The target is bacterial phosphoglycolate phosphatase.

Target sequence: MYNTILFDNDGVLVETEVWYFRANVKVLKELGVTLHEDEYLELMAVGKTSWEVARAQGISEETIVQTRYKRDEYYQEYLKNEDIEINGVEDILQELKRKYQMAIITTSRRVDFELIHAQRNITRYMDFVLCVEDYPRAKPYPDPYLAGLEKFKAKKEETLVVEDSQRGLKSAVAANIDCIIVKNDFVSSHDFSSAKHKIDNLSGLLNIL

Starting binder sequence: MEKFTPKEREALRVIAPVERSVPEFEKFSPEQQIKILKEKIEELPPLPFSLDWLFDFLERVFKKYY

Modelled complex:
């Protein structure tokens, strides 16, 4: 019986995955590097970055170091200007709050997370938020979800992770926590074979829990 | 682009594999990045740089380009 839910943010609560990809496409194009979606998705699945594609095409470490901030600026512009809403999320969280303790565990930097949620009413349903700064190793390592368990003092067997990506699924599996995958078309090519369930949207949690 | 010396470019080539082994390395704060790199570099075989010089270089780079 579950009493604790640990939510991923990107692709689960807001649709930001495509915009991070587009920011990578844009910055690499300025360096003369074409980034294909399938390449990006393969790297994302294991927590690597698009800079691997730049390296493979001969872009120096010097250039990568001097350029990576531009990708972050492009991403933040997309977050400010584009529609990242996933319909129905707030209503489902309001219902779940009645029975579950809940937190967000994200690989987003806190500055990006705050930008995403500045004009939204999602975080008020959460007991806490852990951003990438809050744990020593990112997904797919178990560290983010283990940090969430520790902060709640929750039991693994009573905890459910909700993710959209292979990187996040691997993180939950490494932590020995049950993981449900929420459909996200952008990452649909990822391998979800270790998931406990796959659902079309967050309302599917009401049928499982 | 910018004017790293040949020694500094070699240092970047030495530390790049270390940071590549860390998922989402670029999302960590500069302070966390420096800490992670120092710990992992100390585990490597001897380098052609003094550790004092290399760690000072890391701090300069990450303060500037973070």
């Amino acid at each position: 019986m579950y009493n604790t839910i640990l939510f991923d943010n990107d692709g689960v609560l807001v649709e930001t995955e495509v915009w991070y990809f587009r920011a990578n496409v844009k910055v690499l194009k300025e360096l003369g590097v074409t980034l294909h979606e399938d390449e990006y998705l393969e790297l994302m699945a294991v927590g690597k970055t698009s800079w691997e594609v730049a390296r493979a095409q001969g872009i120096s470490e010097e250039t990568i170091v001097q350029t990576r901030y531009k990708r972050d600026e492009y991403y933040q512009e997309y977050l400010k200007n584009e529609d990242i809403e996933i319909n129905g999320v707030e209503d489902i969280l309001q219902e779940l709050k009645r029975k579950y303790q809940m937190a967000i565990i994200t690989t987003s930097r806190r500055v990006d997370f705050e930008l995403i949620h500045a004009q939204r009413n999602i975080t008020r349903y959460m007991d806490f938020v852990l951003c990438v700064e809050d744990y020593p190793r990112a997904k797919p390592y178990p560290d983010p979800y283990l940090a969430g368990l520790e902060k709640f003092k929750a039991k693994k067997e009573e905890t459910l992770v909700v993710e959209d990506s292979q990187r996040g699924l691997k993180s939950a599996v490494a932590a020995n926590i049950d993981c449900i995958i929420v459909k996200n078309d952008f990452v649909s090519s990822h391998d979800f074979s270790s998931a406990k369930h796959k659902i079309d949207n967050l309302s599917g949690l009401l049928n499982i829990l | 682009m910018e004017k790293f010396t040949p020694k500094e470019r070699e240092a970047l080539r030495v530390i790049a594999p270390v940071e590549r082994s860390v998922p989402e390395f670029e999302k960590f704060s500069p302070e966390q990045q420096i800490k992670i790199l120092k710990e992992k570099i100390e585990e490597l075989p001897p380098l052609p740089f003094s550790l004092d010089w290399l760690f000072d270089f890391l701090e300069r780079v990450f303060k500037k380009y973070y």

All structures and effects on binding are a prediction model's estimates, presumably reasonable but never measured.

## K3L and K27I

Two binder loop lysines become aliphatic. K3 has no stable contact with the target, while K27 lies against target Y20, R109 and V132. The predicted outcome for binding is a decline, and the starting sequence remains the working design. The mutant cannot be placed reliably on the target, so its contacts are unknown. Disturbance at position 27 is a plausible cause, but K3L may contribute.

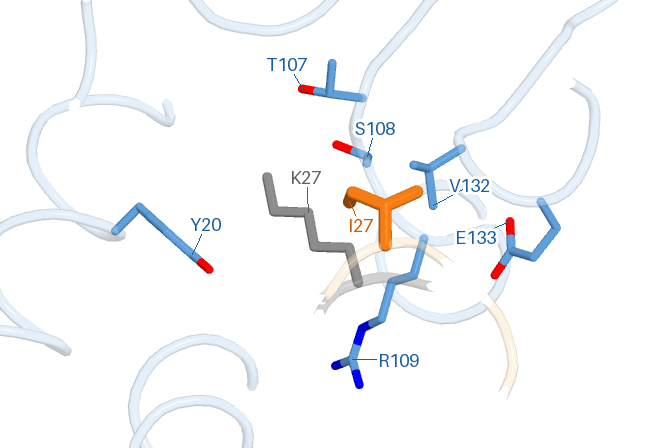
K27I laid onto the earlier pose near target Y20, R109 and V132, with the old side chain gray, the new one orange and target residues blue. Dashes in these pictures mark polar contacts in a single prediction; the discussion ignores those that don't recur across predictions.

## R13K and E24N

Binder R13, in helix 1, makes no lasting target contact. Loop residue E24 forms a backbone hydrogen bond with target G47, touches A138 and makes a salt bridge with R167. Together, R13K and E24N are expected to strengthen the complex greatly, and both enter the working design.

K13 also stays free of the target. N24 keeps the backbone bond and rests against target G47, P140 and R167. Nearby, binder F28 gains target Y141, while binder P23 loses its contacts. A shorter, neutral side chain may seat this loop well enough to outweigh the lost salt bridge, although this mutant does not separate the two mutations.

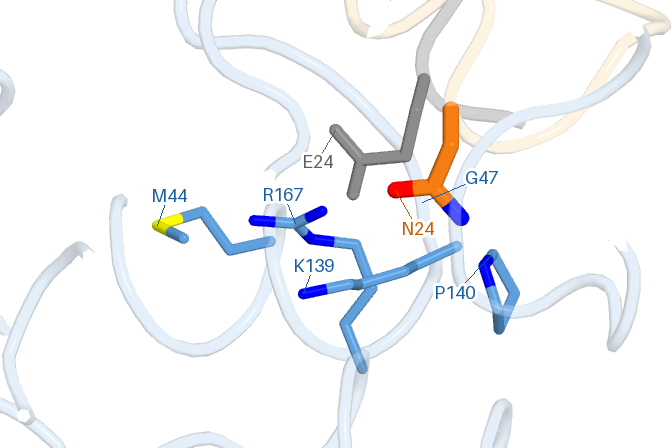
E24N near target G47, P140 and R167, with the old binder laid onto the new pose.

## R20E and Y65G

Binder R20, in helix 1, forms a salt bridge with target E52 and lies against the like-charged R55. Binder Y65, in helix 3, covers target V65, Q66 and Y69. Predicted affinity after R20E and Y65G is sharply reduced, and neither is kept. No dependable binding pose emerges. Repulsion from target E52 and removal of the aromatic ring are both possible causes, and glycine also tends to destabilize helices.

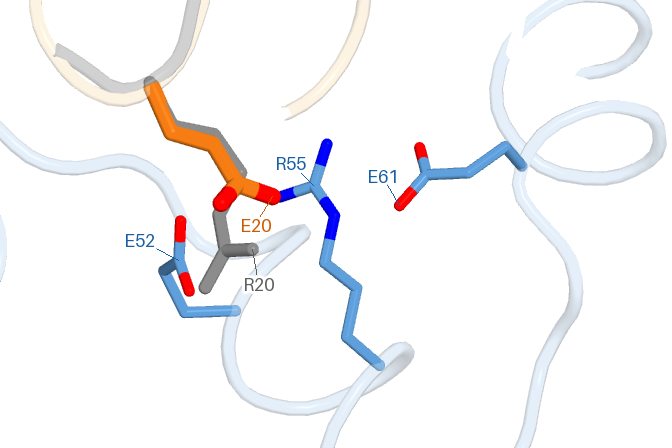
R20E laid onto the earlier pose, beside target E52, R55 and E61.

## E26W and Y65Q

Binder loop residue E26 hydrogen-bonds to target Y20, touches T49 and pairs with R68 and R71, while binder Y65 rests on target V65, Q66 and Y69. Against the working design, the E26W and Y65Q mutant likely loses heavily on binding and is set aside. Its position on the target is uncertain. Tryptophan cannot form glutamate's salt bridges, and glutamine lacks tyrosine's broad ring, so either mutation could be responsible.

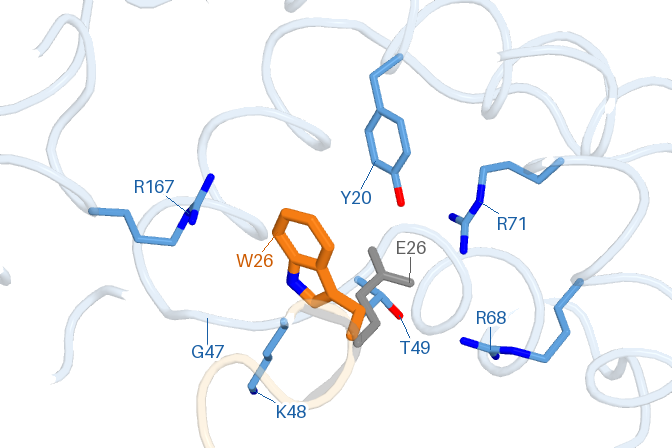
E26W laid onto the earlier pose, among target Y20, T49, R68 and R71.

## N24L and K27I

Both mutations put hydrophobic side chains in the binder loop after helix 1. There, N24 meets target G47, P140 and R167, and K27 now lies against R167 despite their shared charge. The computed outcome for engagement of the target is a large loss, so the working design stands. The mutant has no well-defined pose. Branched, nonpolar residues may fit this partly polar site poorly, but their separate effects are unknown.

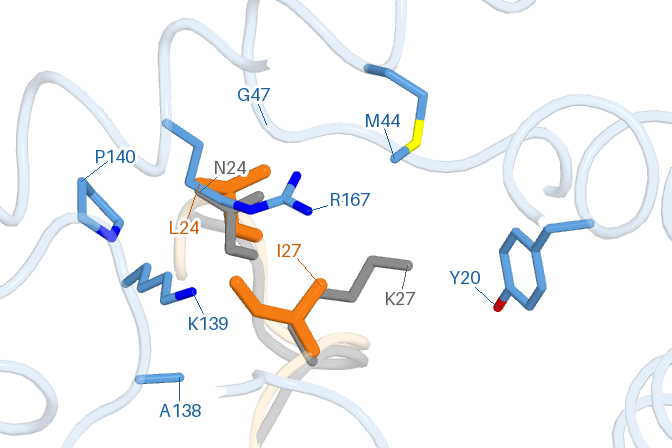
N24L and K27I, with target G47, P140 and R167.

## R20V and Y65N

Valine replaces binder R20, the partner of target E52 and neighbor of R55, and asparagine replaces binder Y65 over target V65, Q66 and Y69. In this binder, the pair is predicted to reduce binding severely and is discarded. No trustworthy contacts can be assigned. The loss may reflect the missing salt bridge, the missing ring or the modest helix-forming tendency of both new residues.

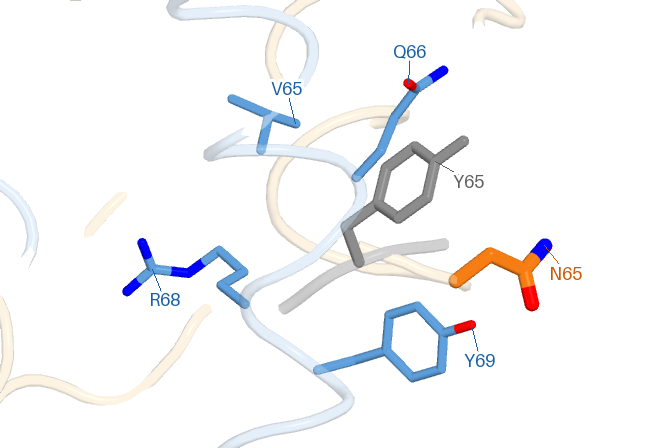
Y65N laid onto the earlier pose, facing target V65, Q66, R68 and Y69.

## K27F and P30K

Phenylalanine replaces binder K27 beside target R167, and lysine replaces P30, a helix 2 residue with no stable target contact. The predicted outcome for binding is an improvement, and both mutations join the working design.

F27 nestles against target Y20, M44 and R167, while K30 remains unengaged. Binder N24 gains a hydrogen bond to target R167, and binder F4 reaches target V65. Removing a positive charge next to R167 is a likely benefit, perhaps helped by the new packing, though a role for P30K cannot be excluded.

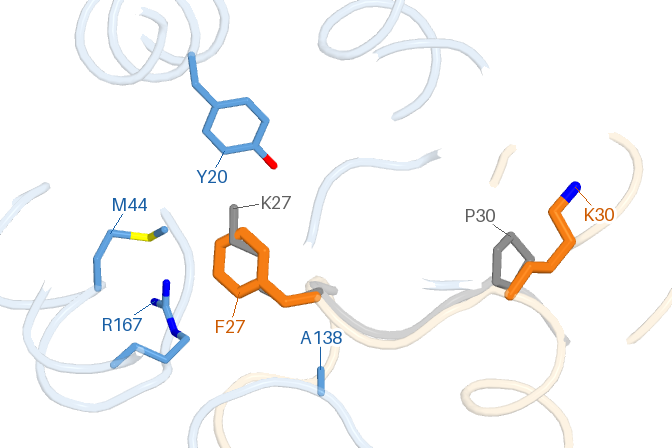
K27F and P30K, with target Y20, M44, A138 and R167.

## Y65F

This mutation removes only the hydroxyl from binder Y65, which contacts target V65, Q66 and Y69. Y65F is expected to leave the strength of the complex about unchanged, and the working design keeps tyrosine. F65 still covers target V65 and Q66 but leaves Y69. Elsewhere, binder Q32 gains hydrogen bonds to the target backbone, while binder N24 loses its bond to target R167. The ring appears to matter more than the hydroxyl.

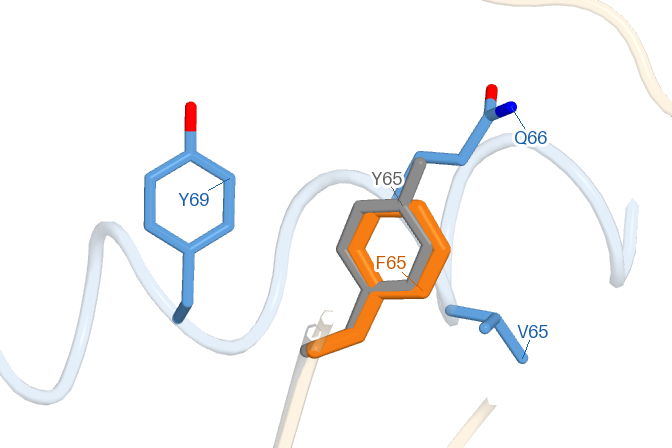
Y65F beside target V65, Q66 and Y69.

## R20A and E26T

Binder R20 pairs with target E52 and touches R55, while binder E26 pairs with target R71 and contacts Y20 and T49. Modelled affinity after R20A and E26T is much lower, and both are dropped.

A20 makes no lasting contact, and T26 turns to target G47 and K48. It takes over the backbone bond to G47 from binder N24, while binder F27 moves from target Y20 toward V46, G47 and A138. The rearranged loop probably fails to compensate for the lost salt bridges, though the cost cannot be assigned to either mutation alone.

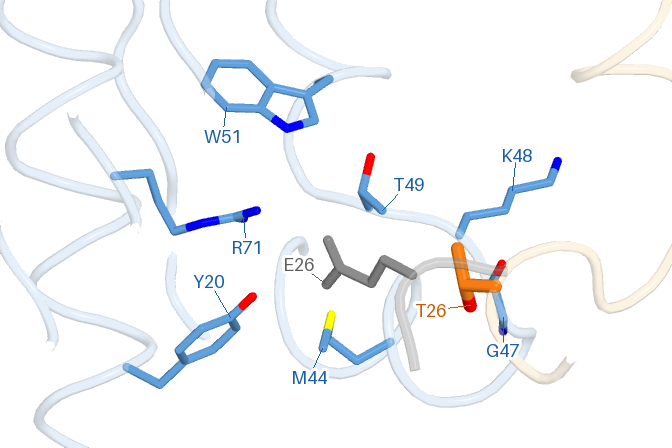
E26T among target Y20, G47, K48, T49 and R71.

## A16Y and F27E

Binder A16, in helix 1, touches target E61, and binder F27 lies against target Y20, M44 and R167. Against the working design, A16Y with F27E likely loses on binding by a wide margin and is not retained.

Y16 contacts target R55, E61 and I64, while E27 forms a salt bridge with R167 but leaves Y20 and M44. Binder L12 and F4 lose target E61 and V65, respectively. The bulky tyrosine may nudge helix 1 out of position, although its effect is not separated from that of F27E.

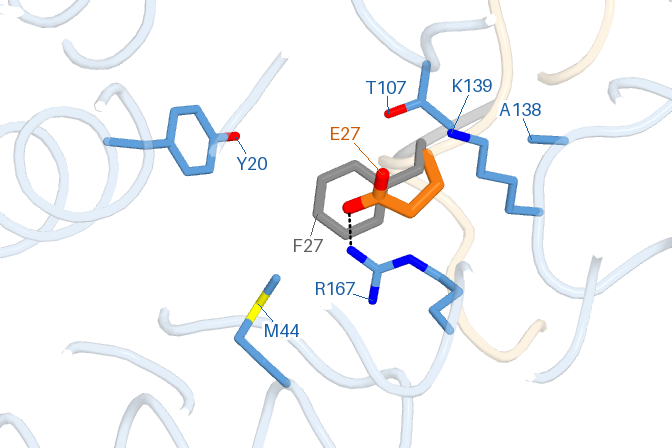
F27E near target Y20, M44 and R167.

## F27S and S29R

Serine replaces binder F27 at target Y20, M44 and R167, and arginine replaces loop residue S29, which touches target V132. The predicted outcome for engagement of the target is a major loss, and the working design is unchanged. The mutant settles into no reliable pose. Serine offers R167 neither a ring nor an opposite charge, and arginine may be too large at position 29, so either could contribute.

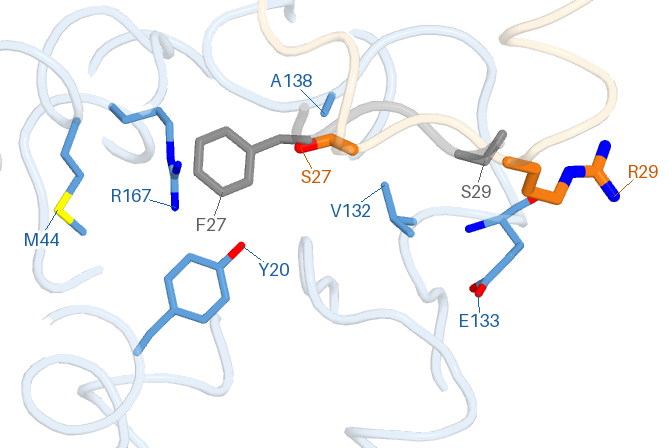
F27S and S29R, with target Y20, M44, V132 and R167.

## P17E

Binder P17 sits within helix 1 and has no stable target contact. In this binder, P17E is predicted to boost binding, and it enters the working design.

E17 does not engage the target either. Elsewhere, binder M1 reaches target Q66 and binder Q32 bonds to the backbone of target V132 and Y135, while binder L12, N24 and Y65 give up some contact. These mixed shifts do not clearly explain the gain. Proline interrupts helical hydrogen bonding, so its removal may steady helix 1.

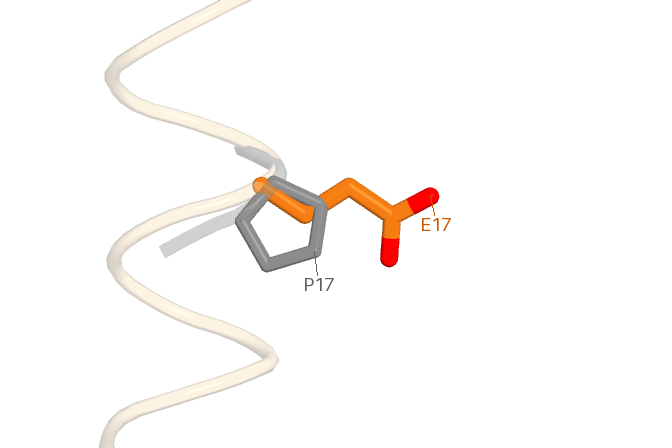
P17E, with no target residue near enough to be drawn.

## K13R

This mutation restores the starting arginine at binder position 13, where lysine only grazes target E61. Predicted affinity after K13R is essentially unchanged, and K13 stays. Arginine makes the same marginal contact. This suggests that E24N supplies most of the earlier gain from the R13K and E24N pair.

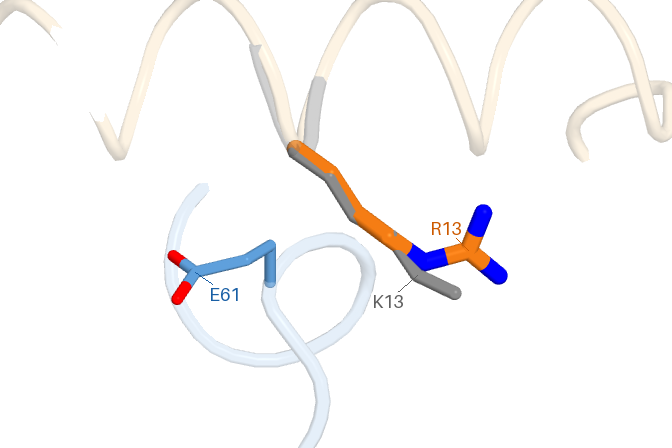
K13R near target E61.

## F27D

Aspartate replaces the ring of binder F27, which rests on target Y20, M44 and R167. Against the working design, F27D likely ties on binding, and phenylalanine is retained.

D27 gives up target Y20 and M44 but forms a salt bridge with R167. Binder E26 adds bonds to target W51 and R68, while binder Y65 and Y66 lose hydrogen bonds. Charge pairing apparently can substitute for aromatic packing here. That casts suspicion on A16Y in the earlier F27E mutant, although glutamate and aspartate need not behave alike.

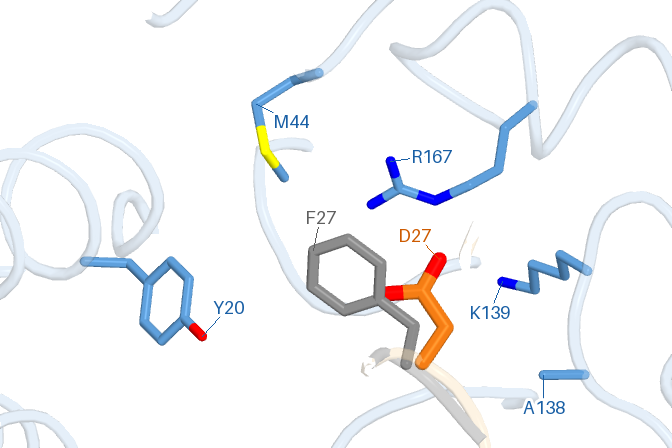
F27D with target Y20, M44 and R167.

## E26Y and Q32M

Binder E26 engages target Y20, T49 and R71. Binder Q32, in helix 2, hydrogen-bonds to the backbone of target V132 and Y135 and touches P136 and R137. With E26Y and Q32M, the computed outcome for binding is a decline, so neither is adopted. Y26 leans on target M44 and T49, and M32 only on P136. Both positions lose their polar bonds, which packing alone probably does not replace.

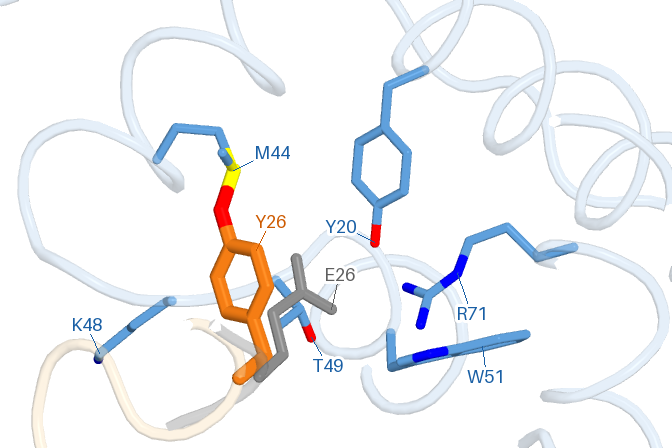
E26Y among target Y20, M44, T49 and R71.

## F4L

Binder F4, in the N-terminal loop, spans target E62, V65 and Q66, and its backbone hydrogen-bonds to E62. F4L is expected to weaken the complex and is not kept. L4 preserves the bond and packing with E62 but no longer reaches V65 or Q66. Leucine seems too small to cover this stretch of target helix.

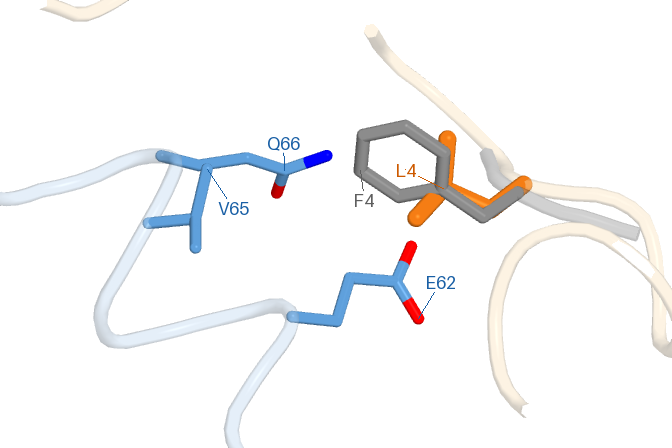
F4L facing target E62, V65 and Q66.

## E19P

Binder E19, in helix 1, forms a salt bridge with target R68. Computed affinity after E19P is greatly reduced, and glutamate stays. P19 has no lasting target contact, and binder Y66 also loses its hydrogen bond to R68. Proline likely costs both the charge pairing and some regularity of the helix.

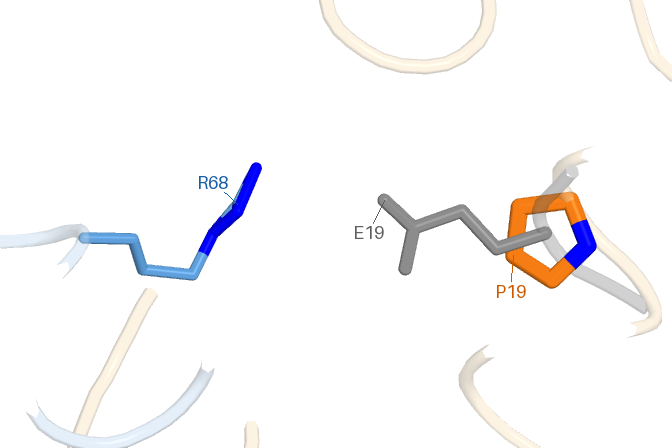
E19P near target R68.

## Q32N and D56S

Binder Q32 bonds to the backbone of target V132 and Y135 and lies against P136 and R137, whereas binder D56, in helix 3, has no stable target contact. The predicted outcome of Q32N and D56S for engagement of the target is little change, and neither is carried forward. N32 bonds to the backbone of target Y135 and P136, and S56 stays unengaged. The shorter amide appears to serve much the same purpose.

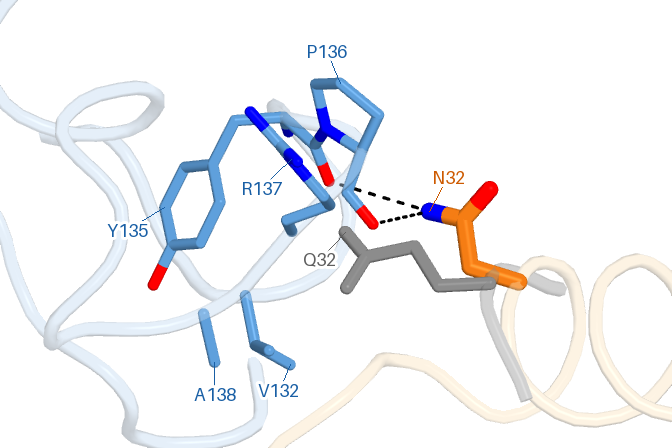
Q32N beside target V132, Y135, P136 and R137.

## The best design and what the predictions favor

The best design carries R13K, P17E, E24N, K27F and P30K, and is predicted to bind far better than the starting binder, with a confidently modelled interface.

Final binder sequence: MEKFTPKEREALKVIAEVERSVPNFEFFSKEQQIKILKEKIEELPPLPFSLDWLFDFLERVFKKYY

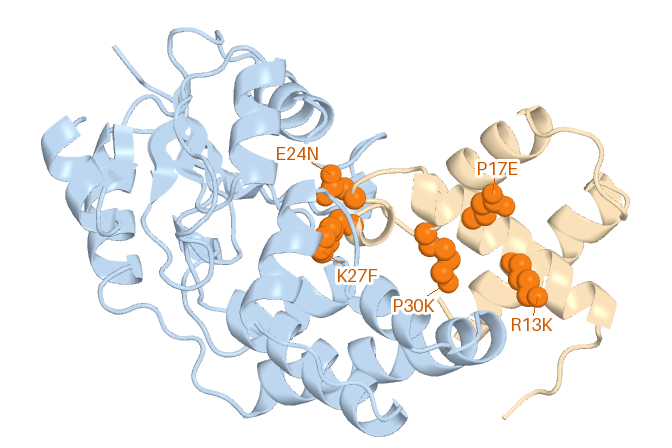
The whole final complex, with the target pale blue, the binder pale orange and side chains that differ from the start as orange spheres.

Over the target helix bearing E62, V65 and Q66, the predictions favor aromatic binder residues: phenylalanine at position 4 and tyrosine or phenylalanine at 65. They also favor keeping binder E19, R20 and E26 opposite target R68, E52 and R71, respectively, although the evidence for positions 20 and 26 comes only from double mutants.

Around target G47 and R167, the preferred binder loop has asparagine at 24 and either phenylalanine or aspartate at 27, with F28 resting on target A138 and Y141. Binder position 32 suits an amide, glutamine or asparagine, that can bond to the target backbone near Y135.

The predictions disfavor proline at 17 or 19 in helix 1 and the smaller leucine at 4. Paired mutations also argue, less firmly, against a positive charge at 27, branched aliphatic residues at 24 and 27, bulky residues at 16 and 29, and loss of the ring at 65.